# Mutating a minibinder against a phage tail protein

The target was a phage tail protein of bacterial origin, or possibly one domain of it. The binding site lay along its beta strands and their adjoining loops.

Target sequence: MKPLLVRELPTFLKRFGNFVDGELRHAEVVSPTVIKITIAGQDSARGFDWLTIELELSGVSDARLTDNSKLLHVDMSDGINIVFEENSFAFGIGNNHNISGIKNATTFIISSSIKYKEGSF

Starting minibinder, 65 residues: MRLEARRDGRRLIIIVQLNPGDDGEEVVAYINELLEEHADELRIYIDPDGLIVFEFPLRERRRRR

In the starting model, the binder's third strand paired with the target, with Leu42, Ile44 and Ile46 making backbone hydrogen bonds to target Leu65, Ala63 and Ser61, respectively. The binder's first helix lay across target Val29 through Pro32 and reached Asp67. All structures and binding changes here were computed, not measured.

## Trial 1: V28H/N32L/I44K

V28H/N32L/I44K was predicted to be strongly affinity-reducing. Binder Val28 had covered target Val29 through Pro32, Asn32 had hydrogen-bonded to the target's Val29 backbone, and Ile44 had rested against target Ile35 and Ala63. The variant could not be placed reliably. A lysine among nonpolar neighbors was a plausible cause, though any of the mutations could have contributed.

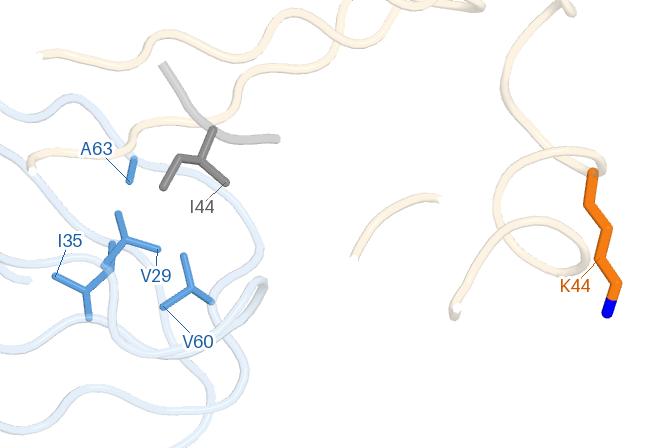
I44K overlaid on the earlier pose near target Val29, Ile35 and Ala63, with the old side chain gray, the new one orange and target residues blue. Dashes in these pictures mark polar contacts in a single prediction; some don't hold up in repeat predictions, and the text doesn't count them.

## Trial 2: R59K

Given R59K, the binder was expected to bind about as well as before. Arginine and lysine in this binder loop both formed a salt bridge with target Asp67, suggesting that either positive group could serve. The starting design remained the current lead.

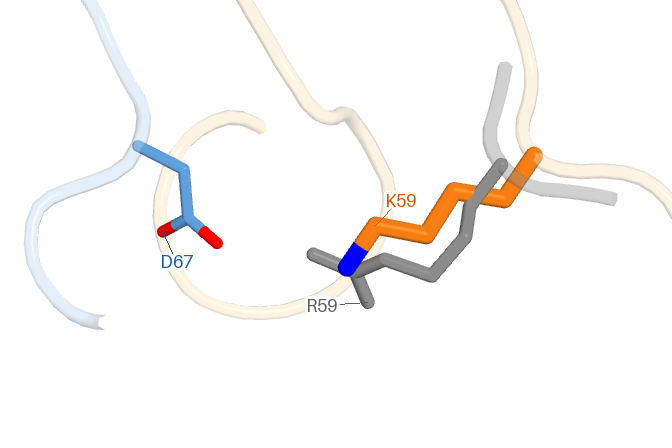
R59K beside target Asp67.

## Trial 3: L35Y

Introducing L35Y gave tighter predicted binding. On the binder's helix, Leu35 had contacted only target Asp67. Tyrosine also reached Ala27, Leu65 and Asn68, and hydrogen-bonded to the backbone of target Thr66. A broad ring with a polar tip seemed well suited to this mix of nonpolar and polar surface. The variant became the current lead.

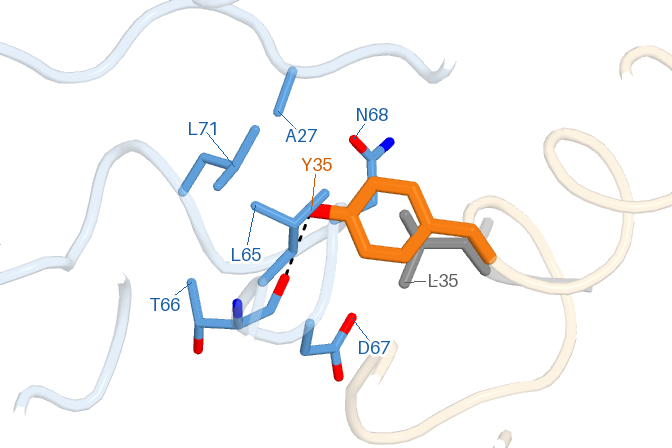
L35Y among target Ala27 and Leu65 through Asn68.

## Trial 4: R43A

Modeling suggested that, with R43A, the binder lost affinity. Arg43, on the pairing strand, had formed a salt bridge with target Asp62 and a hydrogen bond to the Ala63 backbone. Alanine merely grazed target Ala63 and Arg64. Arginine's interactions apparently outweighed any repulsion from the positive Arg64, and it was kept.

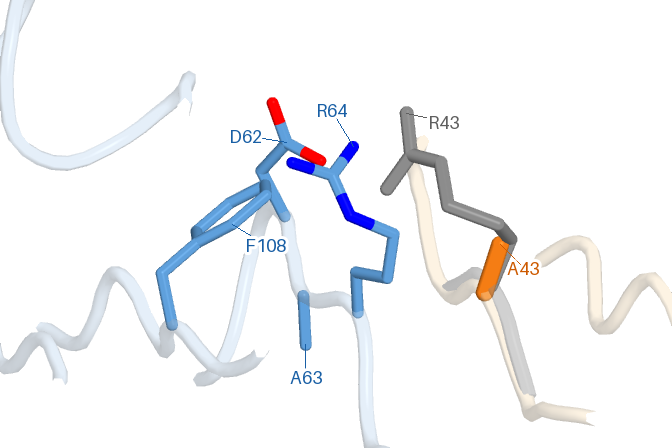
R43A near target Asp62, Ala63 and Arg64.

## Trial 5: Y35F/R43M/R59T

Predicted affinity after Y35F/R43M/R59T was greatly reduced. Binder Phe35 still lay against the target but, lacking a hydroxyl, lost the hydrogen bond to Thr66. Met43 touched target Arg64 without bridging to Asp62, and Thr59 gave up the bridge to target Asp67. Binder Glu41 also stopped packing against Arg64. These losses probably added up, although their shares could not be separated.

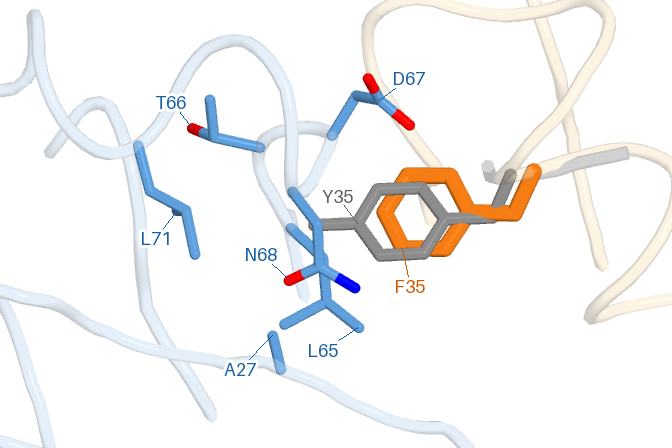
Y35F near target Leu65, Thr66 and Asp67.

## Trial 6: N32K/A39K/I44T

For N32K/A39K/I44T, the model expected binding to fall sharply. No dependable bound structure emerged. Binder Ala39 had only brushed target Asp67, whereas Asn32 had hydrogen-bonded to target Val29 and Ile44 had packed against Ile35 and Ala63. As in trial 1, positions 32 and 44 changed together, so neither could be singled out.

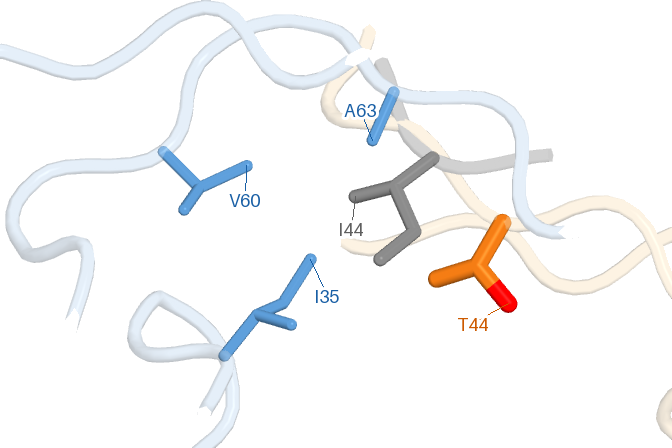
I44T overlaid on the earlier pose, with target Ile35, Val60 and Ala63.

## Trial 7: L42R

L42R was computed to be strongly affinity-reducing. Binder Leu42 had engaged target Leu65 through both backbone hydrogen bonding and side-chain packing. With arginine, the model could not settle on a binding arrangement. A long, charged side chain probably suited this nonpolar spot poorly.

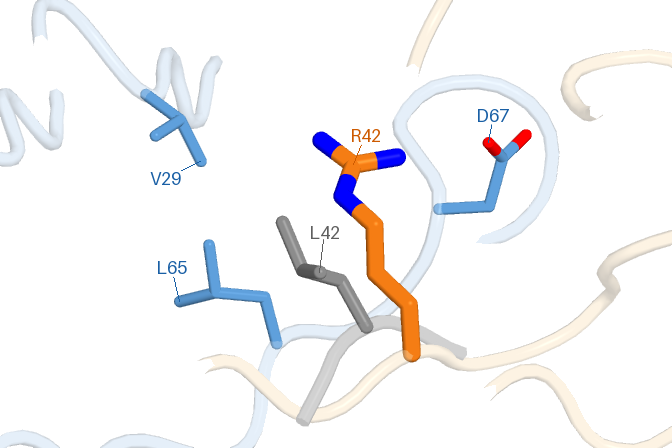
L42R with target Val29, Leu65 and Asp67.

## Trial 8: V27L

With V27L, the binder was predicted to bind better. Val27, on the binder's helix, had made no lasting target contact, and the longer leucine just reached target Pro32. Meanwhile, binder Ile52 lost its packing against Pro32 and Thr33, so the contacts did not readily explain the gain. V27L joined L35Y in the current lead.

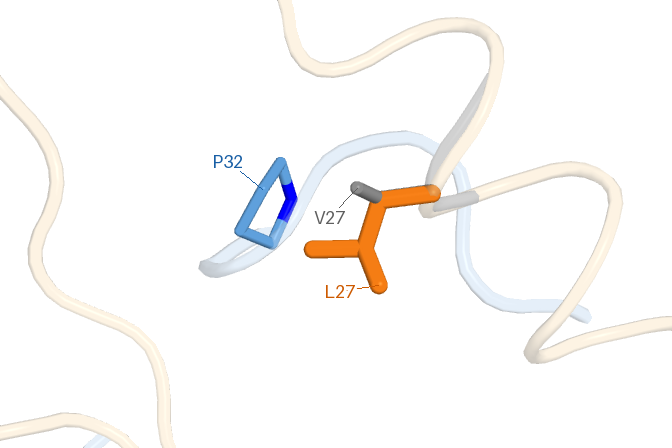
V27L beside target Pro32.

## Trial 9: Y35L/E36N/A39S

Introducing Y35L/E36N/A39S loosened modeled binding. Binder Leu35 kept only the contact with target Asp67, losing tyrosine's wider packing and its bond to Thr66. Binder Asn36 hydrogen-bonded to target Asn68, where glutamate had packed, and Ser39 skimmed Asp67 as alanine had. Losing the tyrosine seemed the likeliest cause, though this trial did not isolate it.

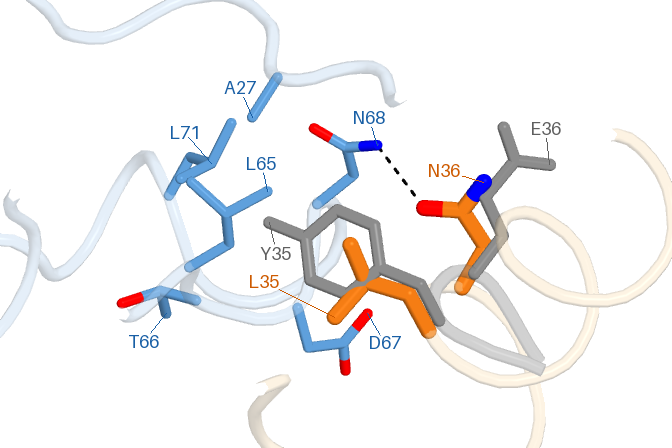
Y35L and E36N near target Ala27 and Leu65 through Asn68.

## Trial 10: N32F/D40N/R43Q

Modeling indicated that N32F/D40N/R43Q cost the binder much of its affinity. The new pose was too uncertain to interpret. Previously, binder Asn32 and Asp40 had hydrogen-bonded to the backbones of target Val29 and Asp67, and Arg43 had paired with target Asp62. Neutral glutamine could not supply that salt bridge, echoing trial 4, but the other mutations may also have mattered.

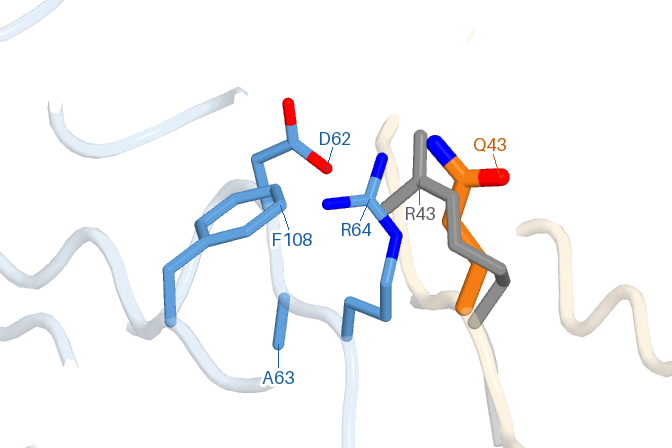
R43Q near target Asp62, Ala63 and Arg64.

## Trial 11: D8E/V28T/R59K

Computed affinity after D8E/V28T/R59K improved. Binder position 8, on the first strand, made no persistent target contact with either residue. Thr28, shaped like valine but more polar, kept target Val29, Val30 and Ser31 while releasing Pro32. Lys59 retained the bridge to target Asp67 and added a hydrogen bond to Ser69. Elsewhere, binder Glu36 and Arg43 stopped packing against target Asn68 and Ala63, respectively.

The new hydrogen bond may have helped, but R59K alone had been neutral in the starting design, so the source of the gain stayed unclear. All three mutations entered the current lead.

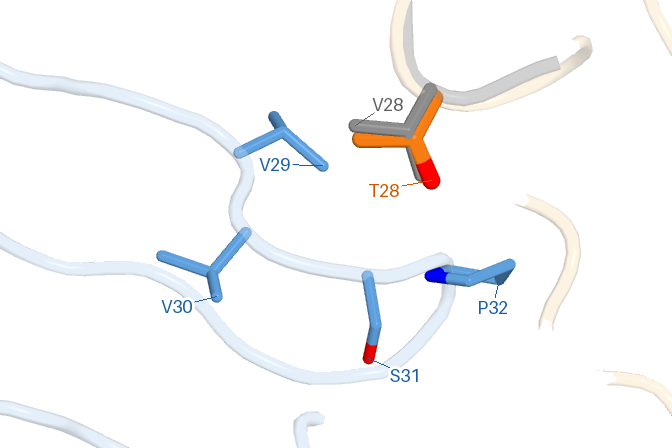
V28T alongside target Val29 through Pro32.

## Trial 12: D40E

For D40E, the model expected binding to hold. This binder loop residue kept its backbone hydrogen bond with target Asp67, and the two negative charges were no longer close. Separating them brought no evident benefit, perhaps because the backbone interaction mattered more. The current lead kept Asp40.

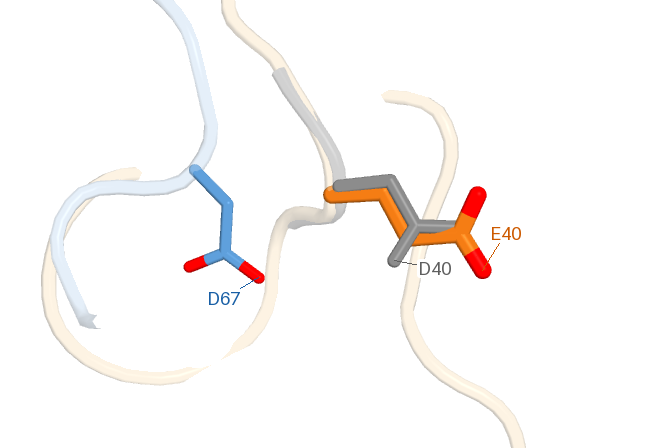
D40E beside target Asp67.

## Trial 13: L42K

The prediction for L42K was a severe loss of affinity. Where binder Leu42 had paired with and leaned on target Leu65, lysine left no trustworthy model of the complex. Together with L42R, this suggested that the site tolerated a long, positive side chain poorly.

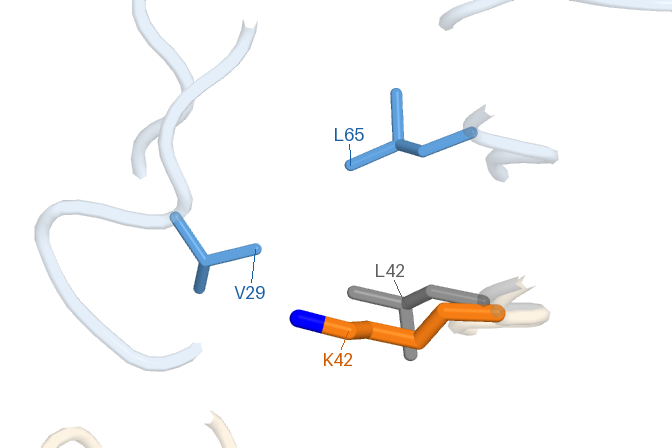
L42K with target Val29 and Leu65.

## Trial 14: D40Q/E41D/I44P

Given D40Q/E41D/I44P, the binder was expected to bind far worse. Its placement became uncertain. Binder Asp40 had bonded to the backbone of target Asp67, Glu41 had formed a salt bridge with target Arg64, and Ile44 had paired with target Ala63. Proline lacks the backbone NH used in strand pairing, making I44P a reasonable suspect, though it was not tested alone.

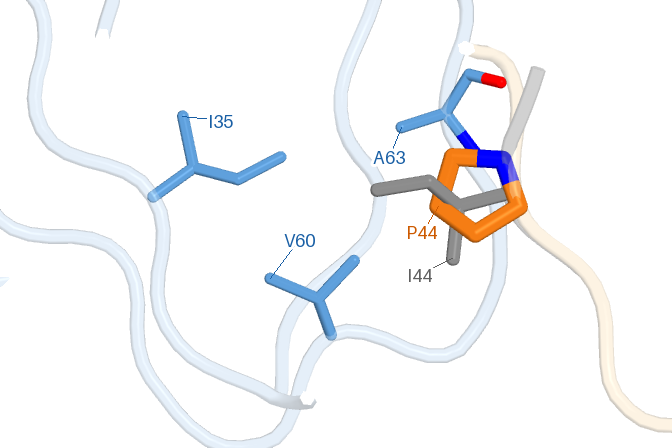
I44P overlaid on the earlier pose, with target Ile35, Val60 and Ala63.

## Trial 15: Y35L

Introducing Y35L led to looser predicted binding. Leucine touched target Leu65 and Asp67 but lost Ala27, Thr66 and Asn68, including the backbone hydrogen bond. Binder Ile44 also lost target Ile35, and Lys59 lost its bond to Ser69. A new salt bridge from binder Asp40 to target Lys70 and renewed packing of binder Arg43 against Ala63 did not compensate. This single reversal supported trial 3, and Tyr35 stayed.

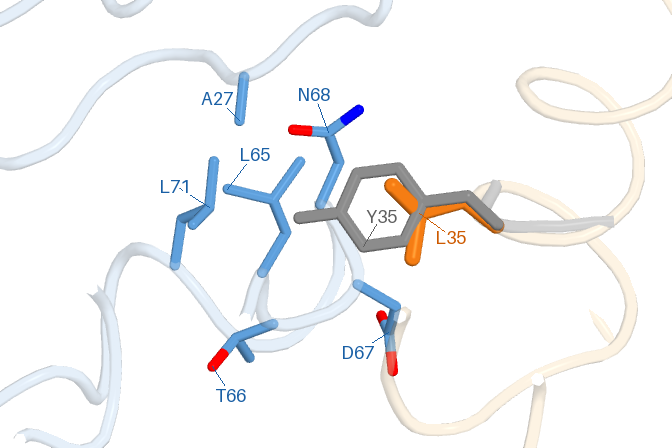
Y35L among target Ala27 and Leu65 through Asn68.

## Trial 16: L42F

Modeling suggested that, upon L42F, the binder lost a great deal of affinity. Phenylalanine preserved the packing and backbone bond with target Leu65 and even reached Val29, but binder Ile44 no longer packed against target Ala63. The bulkier ring may have disturbed the fit of the strand. Position 42 apparently depended on shape as well as nonpolar character.

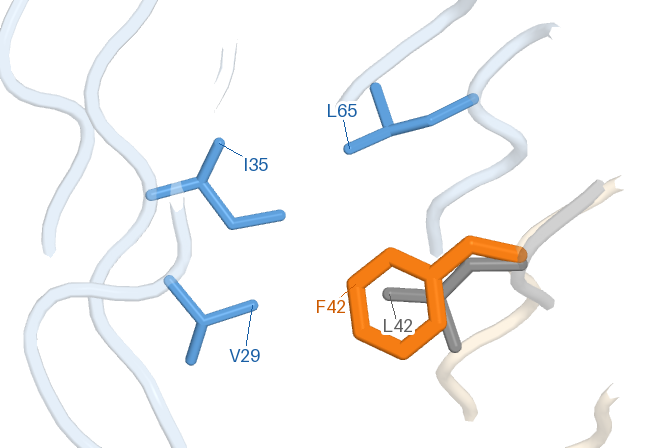
L42F with target Val29, Ile35 and Leu65.

## Trial 17: E33R

Predicted affinity after E33R was essentially unchanged. Neither glutamate nor arginine at this position on the binder's helix engaged the target consistently, which probably explained why reversing the charge mattered so little. The mutation was not carried forward.

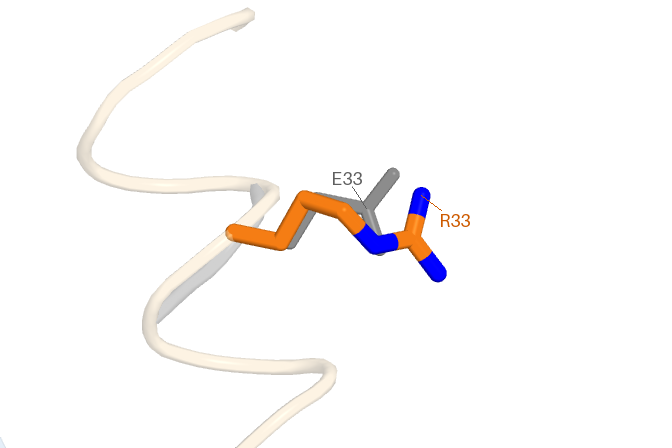
E33R, with no target residue near enough to be drawn.

## Trial 18: Y35S/A39N/D40K

For Y35S/A39N/D40K, the model expected binding to drop steeply. It found no convincing pose. Serine was probably too small to cover binder Tyr35's patch around target Ala27 and Leu65 through Asn68. Binder Ala39 had grazed target Asp67, and Asp40 had bonded to its backbone. Any attraction between Lys40 and that aspartate failed to rescue the combination.

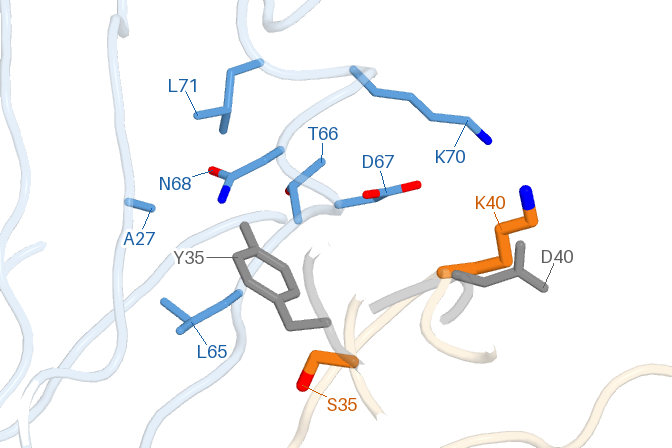
Y35S and D40K near target Ala27, Leu65 through Asn68, and Lys70.

## The resulting design: D8E/V27L/V28T/L35Y/R59K

The best design came from trial 11. It was predicted to bind far better than the starting minibinder, and its interface was modeled with confidence.

Final sequence: MRLEARREGRRLIIIVQLNPGDDGEELTAYINELYEEHADELRIYIDPDGLIVFEFPLKERRRRR

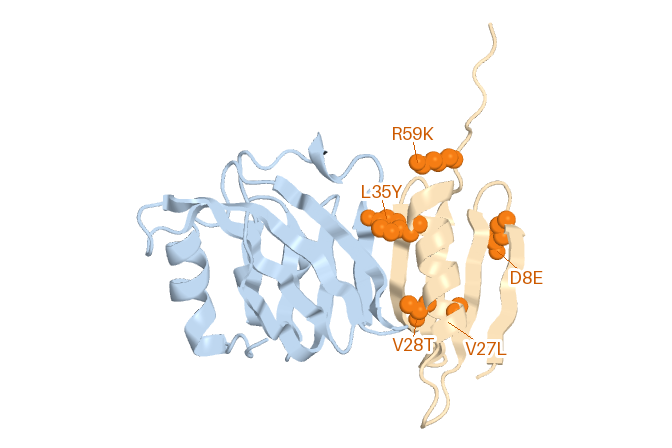
The whole final complex, with the target pale blue, the binder pale orange and side chains that differ from the start shown as orange spheres.

## What this target wants from a binder

The predictions favored a binder strand paired with the target backbone from Ser61 to Leu65. Along it, they preferred leucine at 42 against target Leu65, and arginine at 43 within reach of target Asp62. A nonpolar isoleucine at 44 also looked important, although it was only ever replaced alongside other residues.

On the binder's helix, the clearest preference was tyrosine at 35, combining broad packing with a hydrogen bond to target Thr66. Leucine at 27 helped for less obvious reasons. Binder Thr28 and Asn32 lay against target Val29, but their individual effects were never isolated. In the binder's loops, either arginine or lysine at 59 could pair with target Asp67, and either aspartate or glutamate at 40 preserved the backbone bond there.

The predictions argued against positive or bulky aromatic side chains at binder position 42, against shrinking Tyr35 or Arg43, and, more tentatively, against polar residues or proline at 44.